# Antibody replacements against a Staphylococcus helix-turn-helix protein

The target is a helix-turn-helix domain-containing protein from Staphylococcus.

Target sequence: MIERHKKLIKLFLSNPYTYLSANEIAEYLNVSNRTVRNDIKILNDKFENTIIKSAKSKGYVLNNQ

Starting antibody Fv, numbered sequentially along each chain: VH: EVQLVESGGGLVQPKGSLKLSCAASGFVFHVSNMNWVRQAPGKGLEWVARILRKSAGYATYYADSVKDRFTISRDDSQSMLYLQMNNLKTEDTAMYYCVRAQLITPNDPTRSYLDYWGQGTLVTVSA VL: DIQMTQSTSSLSASLGDRVTISCRASQDISNFLNWYQQKPDGTVKVLIYYASSLQSGVPSRFSGSGSGTDYSLTISNLEQEDIATYFCQQSYSTLATFGGGTKLEIK

In silico complex, binder last:
Amino acid sequence: MIERHKKLIKLFLSNPYTYLSANEIAEYLNVSNRTVRNDIKILNDKFENTIIKSAKSKGYVLNNQ
Amino acid sequence: EVQLVESGGGLVQPKGSLKLSCAASGFVFHVSNMNWVRQAPGKGLEWVARILRKSAGYATYYADSVKDRFTISRDDSQSMLYLQMNNLKTEDTAMYYCVRAQLITPNDPTRSYLDYWGQGTLVTVSA
Amino acid sequence: DIQMTQSTSSLSASLGDRVTISCRASQDISNFLNWYQQKPDGTVKVLIYYASSLQSGVPSRFSGSGSGTDYSLTISNLEQEDIATYFCQQSYSTLATFGGGTKLEIK
């Protein structure tokens, strides 16, 4: 797992119950919003489960299940 | 490790002004909601103010005792929290704590708890 | 404003005791009740949030209970390091309020 993906997972584990926008995540990771969306897709596909949920108007949140 | 370090406390006369600072490190500041809590000497804790993160529009909330006299603000580029205190009164004498909030209910900043506290900075308002 | 009352301001107990600290809200706060510990040196940390959820790193001898208007913090097997003042705090309304505190001393 690449270092950027580890940072992304740690961000969500440190902020449970918080909806983070693609822009907020991108700012933290120093990447584009497109890269953030692609990274989340890759992580959810890799785990064969939605570990990070999305809501179009709210952003992304850790799936605690 | 999460660290919150307050500064800017001191002795000030009534009706004077003072600006407190809090340097934050060890967490992602721009996604966190922040608070000030105070404690008068020998007394209990009193919540003072809250400022929400950037994506929530930096919305601010104040206790009635300080409303219109205190202004909470933040600088996310420097991971700093501030409290501008104007028209100070002797009853504002207290230790002032910089405090991070954690949500209990998704995206509801009222429904939260105060998970990391600084050591505080002392403000004394005396003639 | 929601008033938070800790009817016992000071409490003495012996090492190894089970201690219960009470907190009452002036209205139903639906378990939005948190507990904080302030050590004699002034340092503050959260122990319990949402009435009964234990904060990471807090010893399991601490527990929270209650609902509605009545809440309790229990410390089982009291240790020397538990000398502190304990505050409840409601996070039900926008204007957060604390109880007056309960100072715990060892006999």

All structures and binding changes here are computational predictions, not measurements.

## Step 1: heavy-chain L103G

The binder is changed by L103G, and predicted binding weakens. In CDR-H3, L103 rests against target loop residues Y17 and T18, whereas the glycine variant has no reliable placement. Removing the side chain probably costs nonpolar contact and loosens the loop. The starting sequence remains the working design.

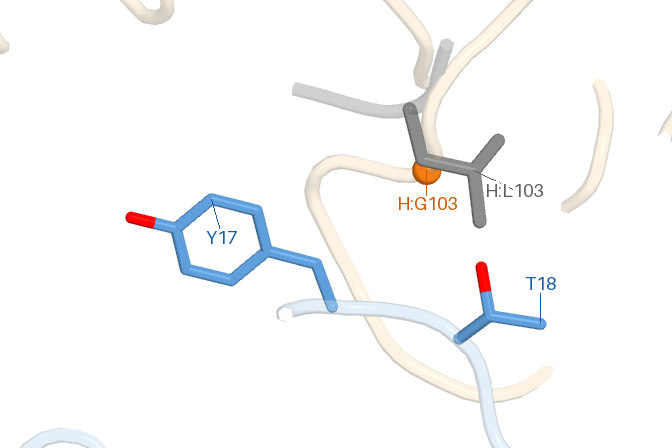
Heavy-chain L103G near target Y17 and T18, with the old side chain gray, the new orange and target residues blue. These views use one predicted model apiece and draw its polar contacts as dashes; some don't hold up in repeat predictions, and the text doesn't count them.

## Step 2: heavy-chain V31I + S55R + P109S

Against the working design, this variant is predicted to bind better. In CDR-H2, S55 touches and hydrogen-bonds to target E24. Arginine forms a salt bridge with E24, lies against it and S21, and hydrogen-bonds to the target backbone at Y19, S57 and K58.

In CDR-H1, I31 keeps valine's contacts with target L20 and E24. Position 109 has no steady contact either way, and heavy-chain N107 stops packing against target Y19. Arginine's reach and charge plausibly explain the gain, though its effect is not isolated. All three replacements carry forward.

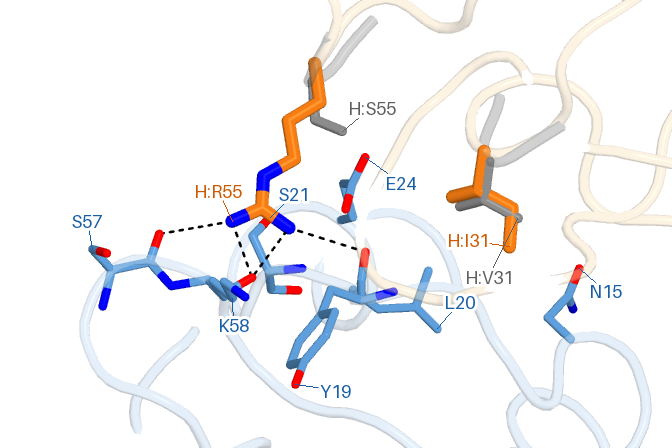
Heavy-chain S55R and V31I with target Y19, L20, S21, E24, S57 and K58.

## Step 3: heavy-chain R55D + Q102N

With R55D + Q102N installed, the binder is expected to be far inferior, and the pair is discarded. No dependable pose emerges. Aspartate would bring negative charge toward target E24 and cannot replace arginine's hydrogen bonds. In CDR-H3, asparagine may be too short for the bond Q102 makes to the target S14 backbone.

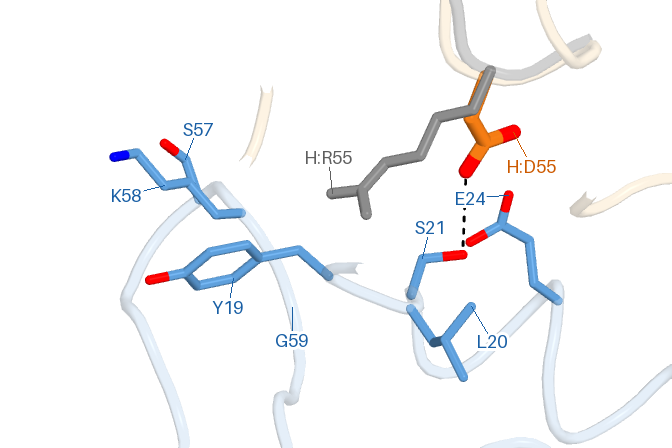
Heavy-chain R55D with target Y19, S21, E24, S57 and K58.

## Step 4: heavy-chain H30F

The H30F variant is a keeper, predicted to bind much better. The CDR-H1 histidine hydrogen-bonds to the target E24 backbone and touches E27 and Y28. Phenylalanine gives up that bond and lies against E24 and E27. This stretch of helix appears to favor a nonpolar ring, which can cover the carbon portions of the glutamate side chains.

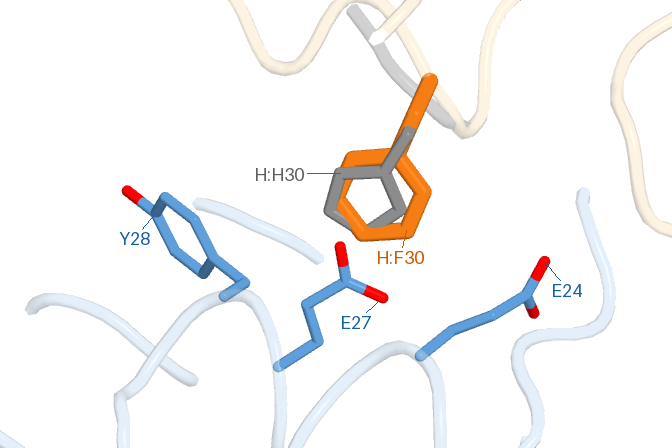
Heavy-chain H30F beside target E24, E27 and Y28.

## Step 5: heavy-chain F30H + R55E

As a result of F30H + R55E, predicted affinity falls sharply, so the working design stands. The complex is too uncertain to assign contacts. Restoring histidine undoes the previous gain, while glutamate would probably be repelled by target E24, arginine's salt-bridge partner.

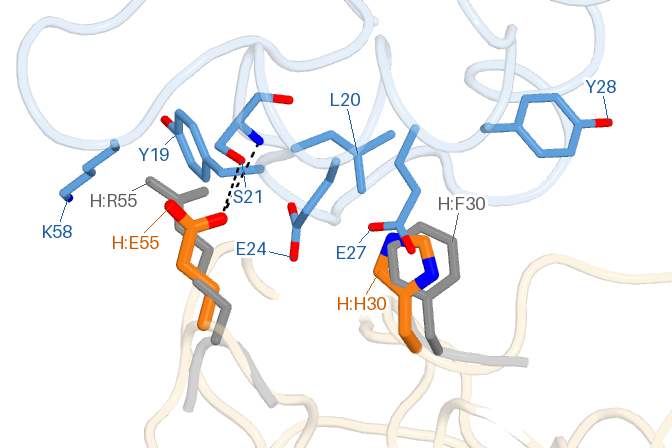
Heavy-chain R55E and F30H with target Y19, S21, E24, E27 and Y28.

## Step 6: heavy-chain F30W + L103D

Relative to the working design, modelled binding deteriorates greatly, and neither replacement is kept. Tryptophan retains contact with target E24 and E27 and adds Y28, but D103 only grazes Y17 and T18, where leucine packed. Heavy-chain P106 shifts from target Y17 to Y19, and light-chain Y49 gains packing and a hydrogen bond with Y17.

Placing a charge at a nonpolar contact is the likelier cause, although tryptophan's bulk could contribute.

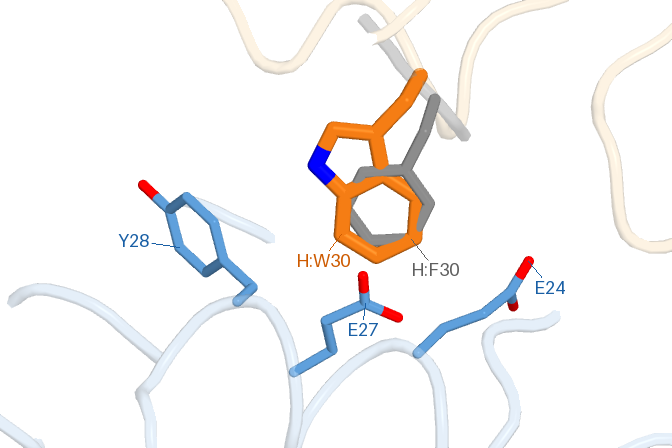
Heavy-chain F30W against target E24, E27 and Y28.

## Step 7: heavy-chain V28L + R55E + P106V

These replacements bring a large predicted loss of binding and are set aside. In the working design, V28 in CDR-H1 touches target L11 and Y28, and P106 in CDR-H3 touches Y17. The variant cannot be placed with confidence. Reversing the charge near target E24 is a reasonable suspect, but the other replacements cannot be judged separately.

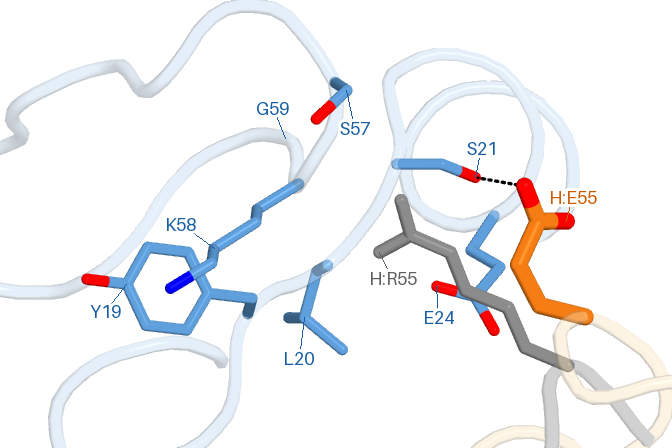
Heavy-chain R55E with target Y19, S21, E24, S57 and K58.

## Step 8: heavy-chain F30Y + R53A + R55K

This variant's computed binding is judged far worse, leaving the working design unchanged. Its pose is unresolved. Alanine removes the CDR-H2 side chain that forms another salt bridge with target E24 and a hydrogen bond to the Y19 backbone. Lysine keeps the charge at 55 but lacks arginine's broad array of donors, and tyrosine adds a hydroxyl to the ring at 30. Any of these could contribute.

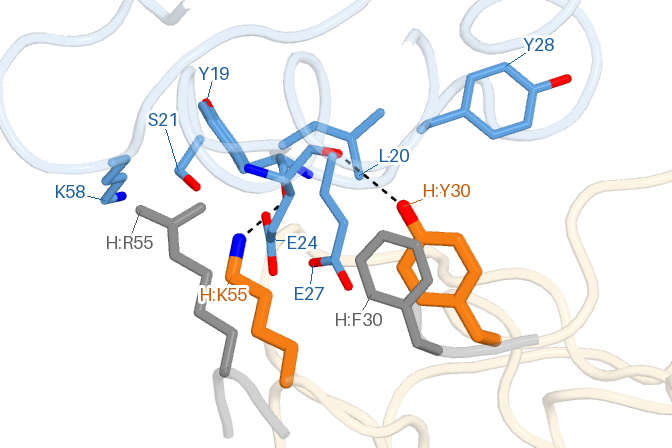
Heavy-chain R55K and F30Y with target Y19, S21, E24, E27 and Y28.

## Step 9: heavy-chain P106S + R111G

With P106S + R111G installed, the binder is predicted to be superior, and both join the working design. Proline touches target Y17, whereas serine sits against Y19 and K58. Position 111 has no steady contact before or after.

Around target Y17, heavy-chain I104 gains contact as L103 loses it, and the light-chain framework residue Y49 adds packing and a hydrogen bond. Both replacements increase backbone freedom, which may let CDR-H3 settle differently.

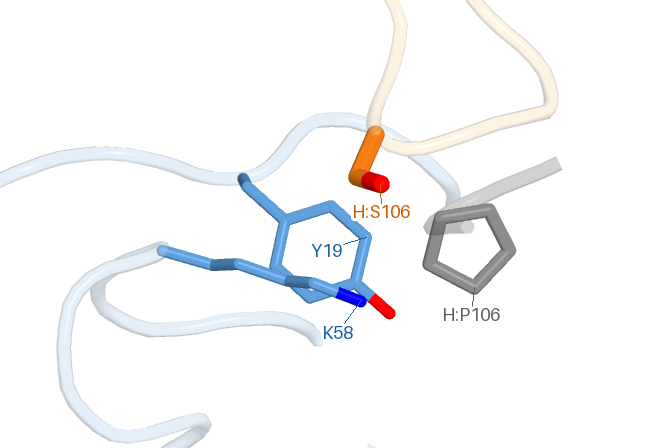
Heavy-chain P106S near target Y19 and K58, with the old binder laid onto the new pose.

## Step 10: heavy-chain R55E + T105F + light-chain Y49F

This variant is dropped, with weaker predicted binding. Heavy-chain E55 hydrogen-bonds to target S21 but loses arginine's backbone bonds and sits against the like-charged E24. Light-chain F49 still touches target Y17 but has no hydroxyl to bond with it. Heavy-chain I104 and S106 also lose their packing.

Heavy-chain F105 covers target Y17 and V61, with a backbone hydrogen bond to Y17, where threonine made only glancing contact. Heavy-chain I31 reaches target L11, and heavy-chain K54 pairs with E27. These additions apparently cannot offset the losses.

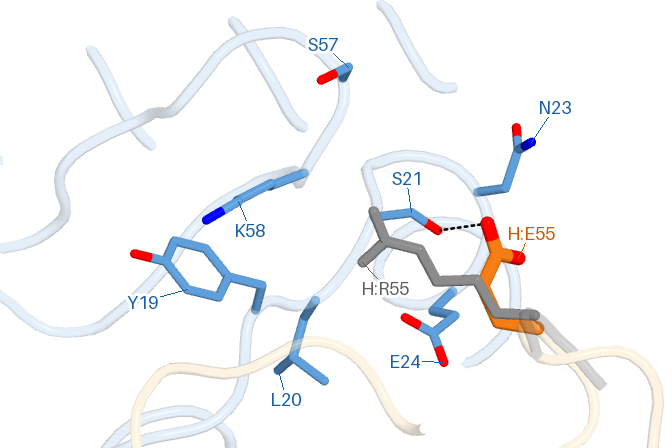
Heavy-chain R55E with target Y19, S21, N23, E24 and K58.

## Step 11: heavy-chain R55T + Q102Y

As a result of R55T + Q102Y, expected affinity decreases steeply, and both are rejected. Threonine touches and hydrogen-bonds to target E24, much like the original serine, but lacks the salt bridge and backbone bonds. Y102 trades the bond to target S14 for packing against P16 and Y17, while light-chain Y49 loses hold of Y17. The added aromatic contact seems a poor exchange for these polar anchors.

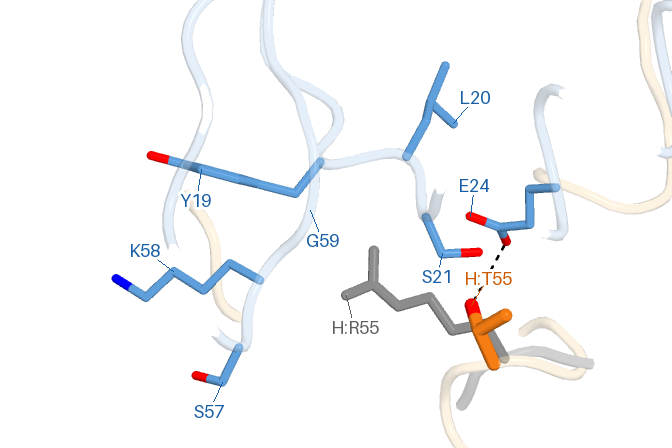
Heavy-chain R55T with target Y19, S21, E24, S57 and K58.

## Step 12: heavy-chain I104V + T105V + S106R

Modelled binding deteriorates markedly with this set, so the working design stays. V104 only brushes target Y17, where isoleucine packed, and V105 is as marginal as threonine. R106 lies against target Y17 and Y19, giving up serine's K58 contact, and brings positive charge close to target K53. Repulsion there may contribute to the loss.

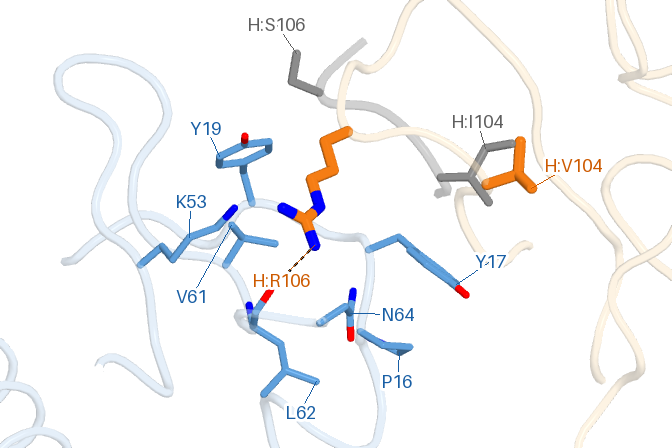
Heavy-chain S106R and I104V with target Y17, Y19 and K53.

## Step 13: heavy-chain L103F + I104S + S106T

This combination improves predicted binding and becomes the working design. F103 covers target Y17 and T18, where leucine now touches only T18. Compared with serine, T106 exchanges target K58 for Y17, keeps Y19, and adds a backbone hydrogen bond to Y19.

S104 scarcely reaches target Y17, so isoleucine's packing there appears dispensable when neighbors supply their own. The gain belongs to the set as a whole.

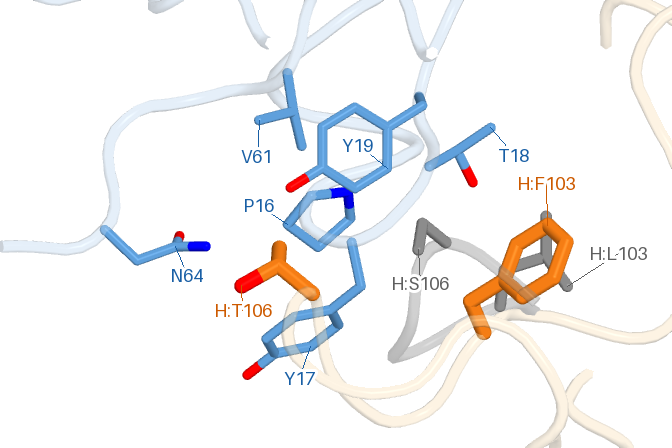
Heavy-chain S106T and L103F with target Y17, T18 and Y19, with the old binder laid onto the new pose.

## Step 14: heavy-chain V28I

Compared with the working design, V28I is computed to bind worse, so valine stays. Both residues touch target L11 and Y28, and heavy-chain R55 even gains packing against target K58. The contacts do not explain the loss, though the extra carbon may fit less comfortably.

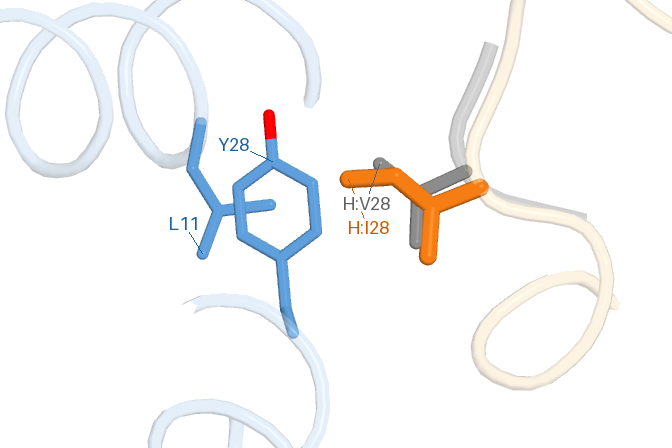
Heavy-chain V28I against target L11 and Y28.

## Step 15: heavy-chain R55Y + F103V

With R55Y + F103V installed, the binder is expected to be inferior, and the pair is not adopted. Tyrosine rests on target N23 and E24 and hydrogen-bonds to E27, forfeiting arginine's salt bridge and backbone bonds. V103 keeps target Y17 and T18 with a smaller side chain.

Heavy-chain I31 loses target E24 and gains L11, while heavy-chain K54 packs and pairs with E27. These contacts probably fall short of replacing arginine's network.

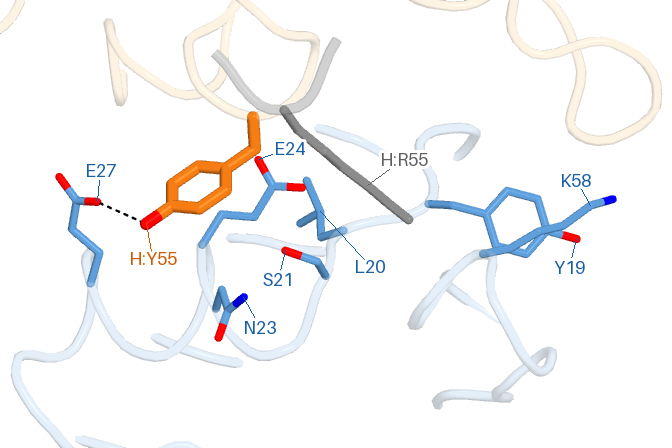
Heavy-chain R55Y with target Y19, S21, N23, E24 and E27.

## The final design

The best design comes from step 13. Relative to the start, it carries heavy-chain H30F + V31I + S55R + L103F + I104S + P106T + P109S + R111G. It is predicted to bind far better, with a confidently modelled interface.

Final sequence: VH: EVQLVESGGGLVQPKGSLKLSCAASGFVFFISNMNWVRQAPGKGLEWVARILRKRAGYATYYADSVKDRFTISRDDSQSMLYLQMNNLKTEDTAMYYCVRAQFSTTNDSTGSYLDYWGQGTLVTVSA VL: DIQMTQSTSSLSASLGDRVTISCRASQDISNFLNWYQQKPDGTVKVLIYYASSLQSGVPSRFSGSGSGTDYSLTISNLEQEDIATYFCQQSYSTLATFGGGTKLEIK

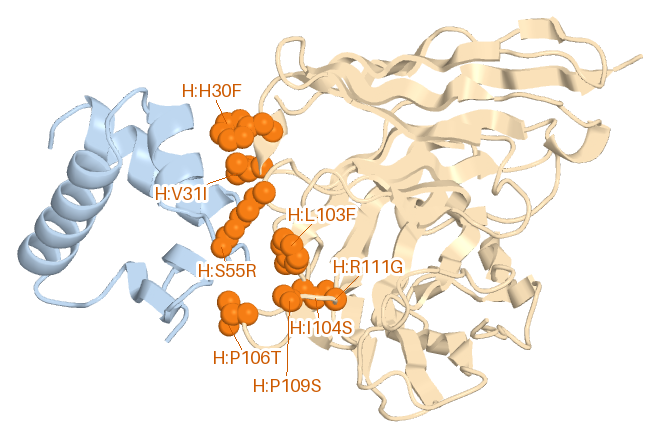
The final complex, with the target pale blue, the binder pale orange and side chains that differ from the start as orange spheres.

## What the predictions favor against this target

Around target E24, the predictions favor arginines at heavy-chain 53 and 55, which combine salt bridges with hydrogen bonds to the neighboring backbone. Every variant that replaces R55 fares worse, although each also carries other changes.

The target's helical surface at L11, E24, E27 and Y28, together with nearby L20, suits nonpolar side chains at heavy-chain V28, F30 and I31. Phenylalanine at 30 is the only gain shown by a lone replacement.

Along the target loop from S14 to Y19, the favored arrangement has heavy-chain Q102 bonding to the S14 backbone, a substantial hydrophobic residue such as phenylalanine at 103, and a small neutral residue such as threonine at 106. Light-chain Y49 offers target Y17 both a ring and a hydroxyl.

The predictions argue against isoleucine at heavy-chain 28 and glycine at 103. With less certainty, since these come in combinations, they also disfavor acidic residues at 55 or 103 and positive charge at 106 near target K53.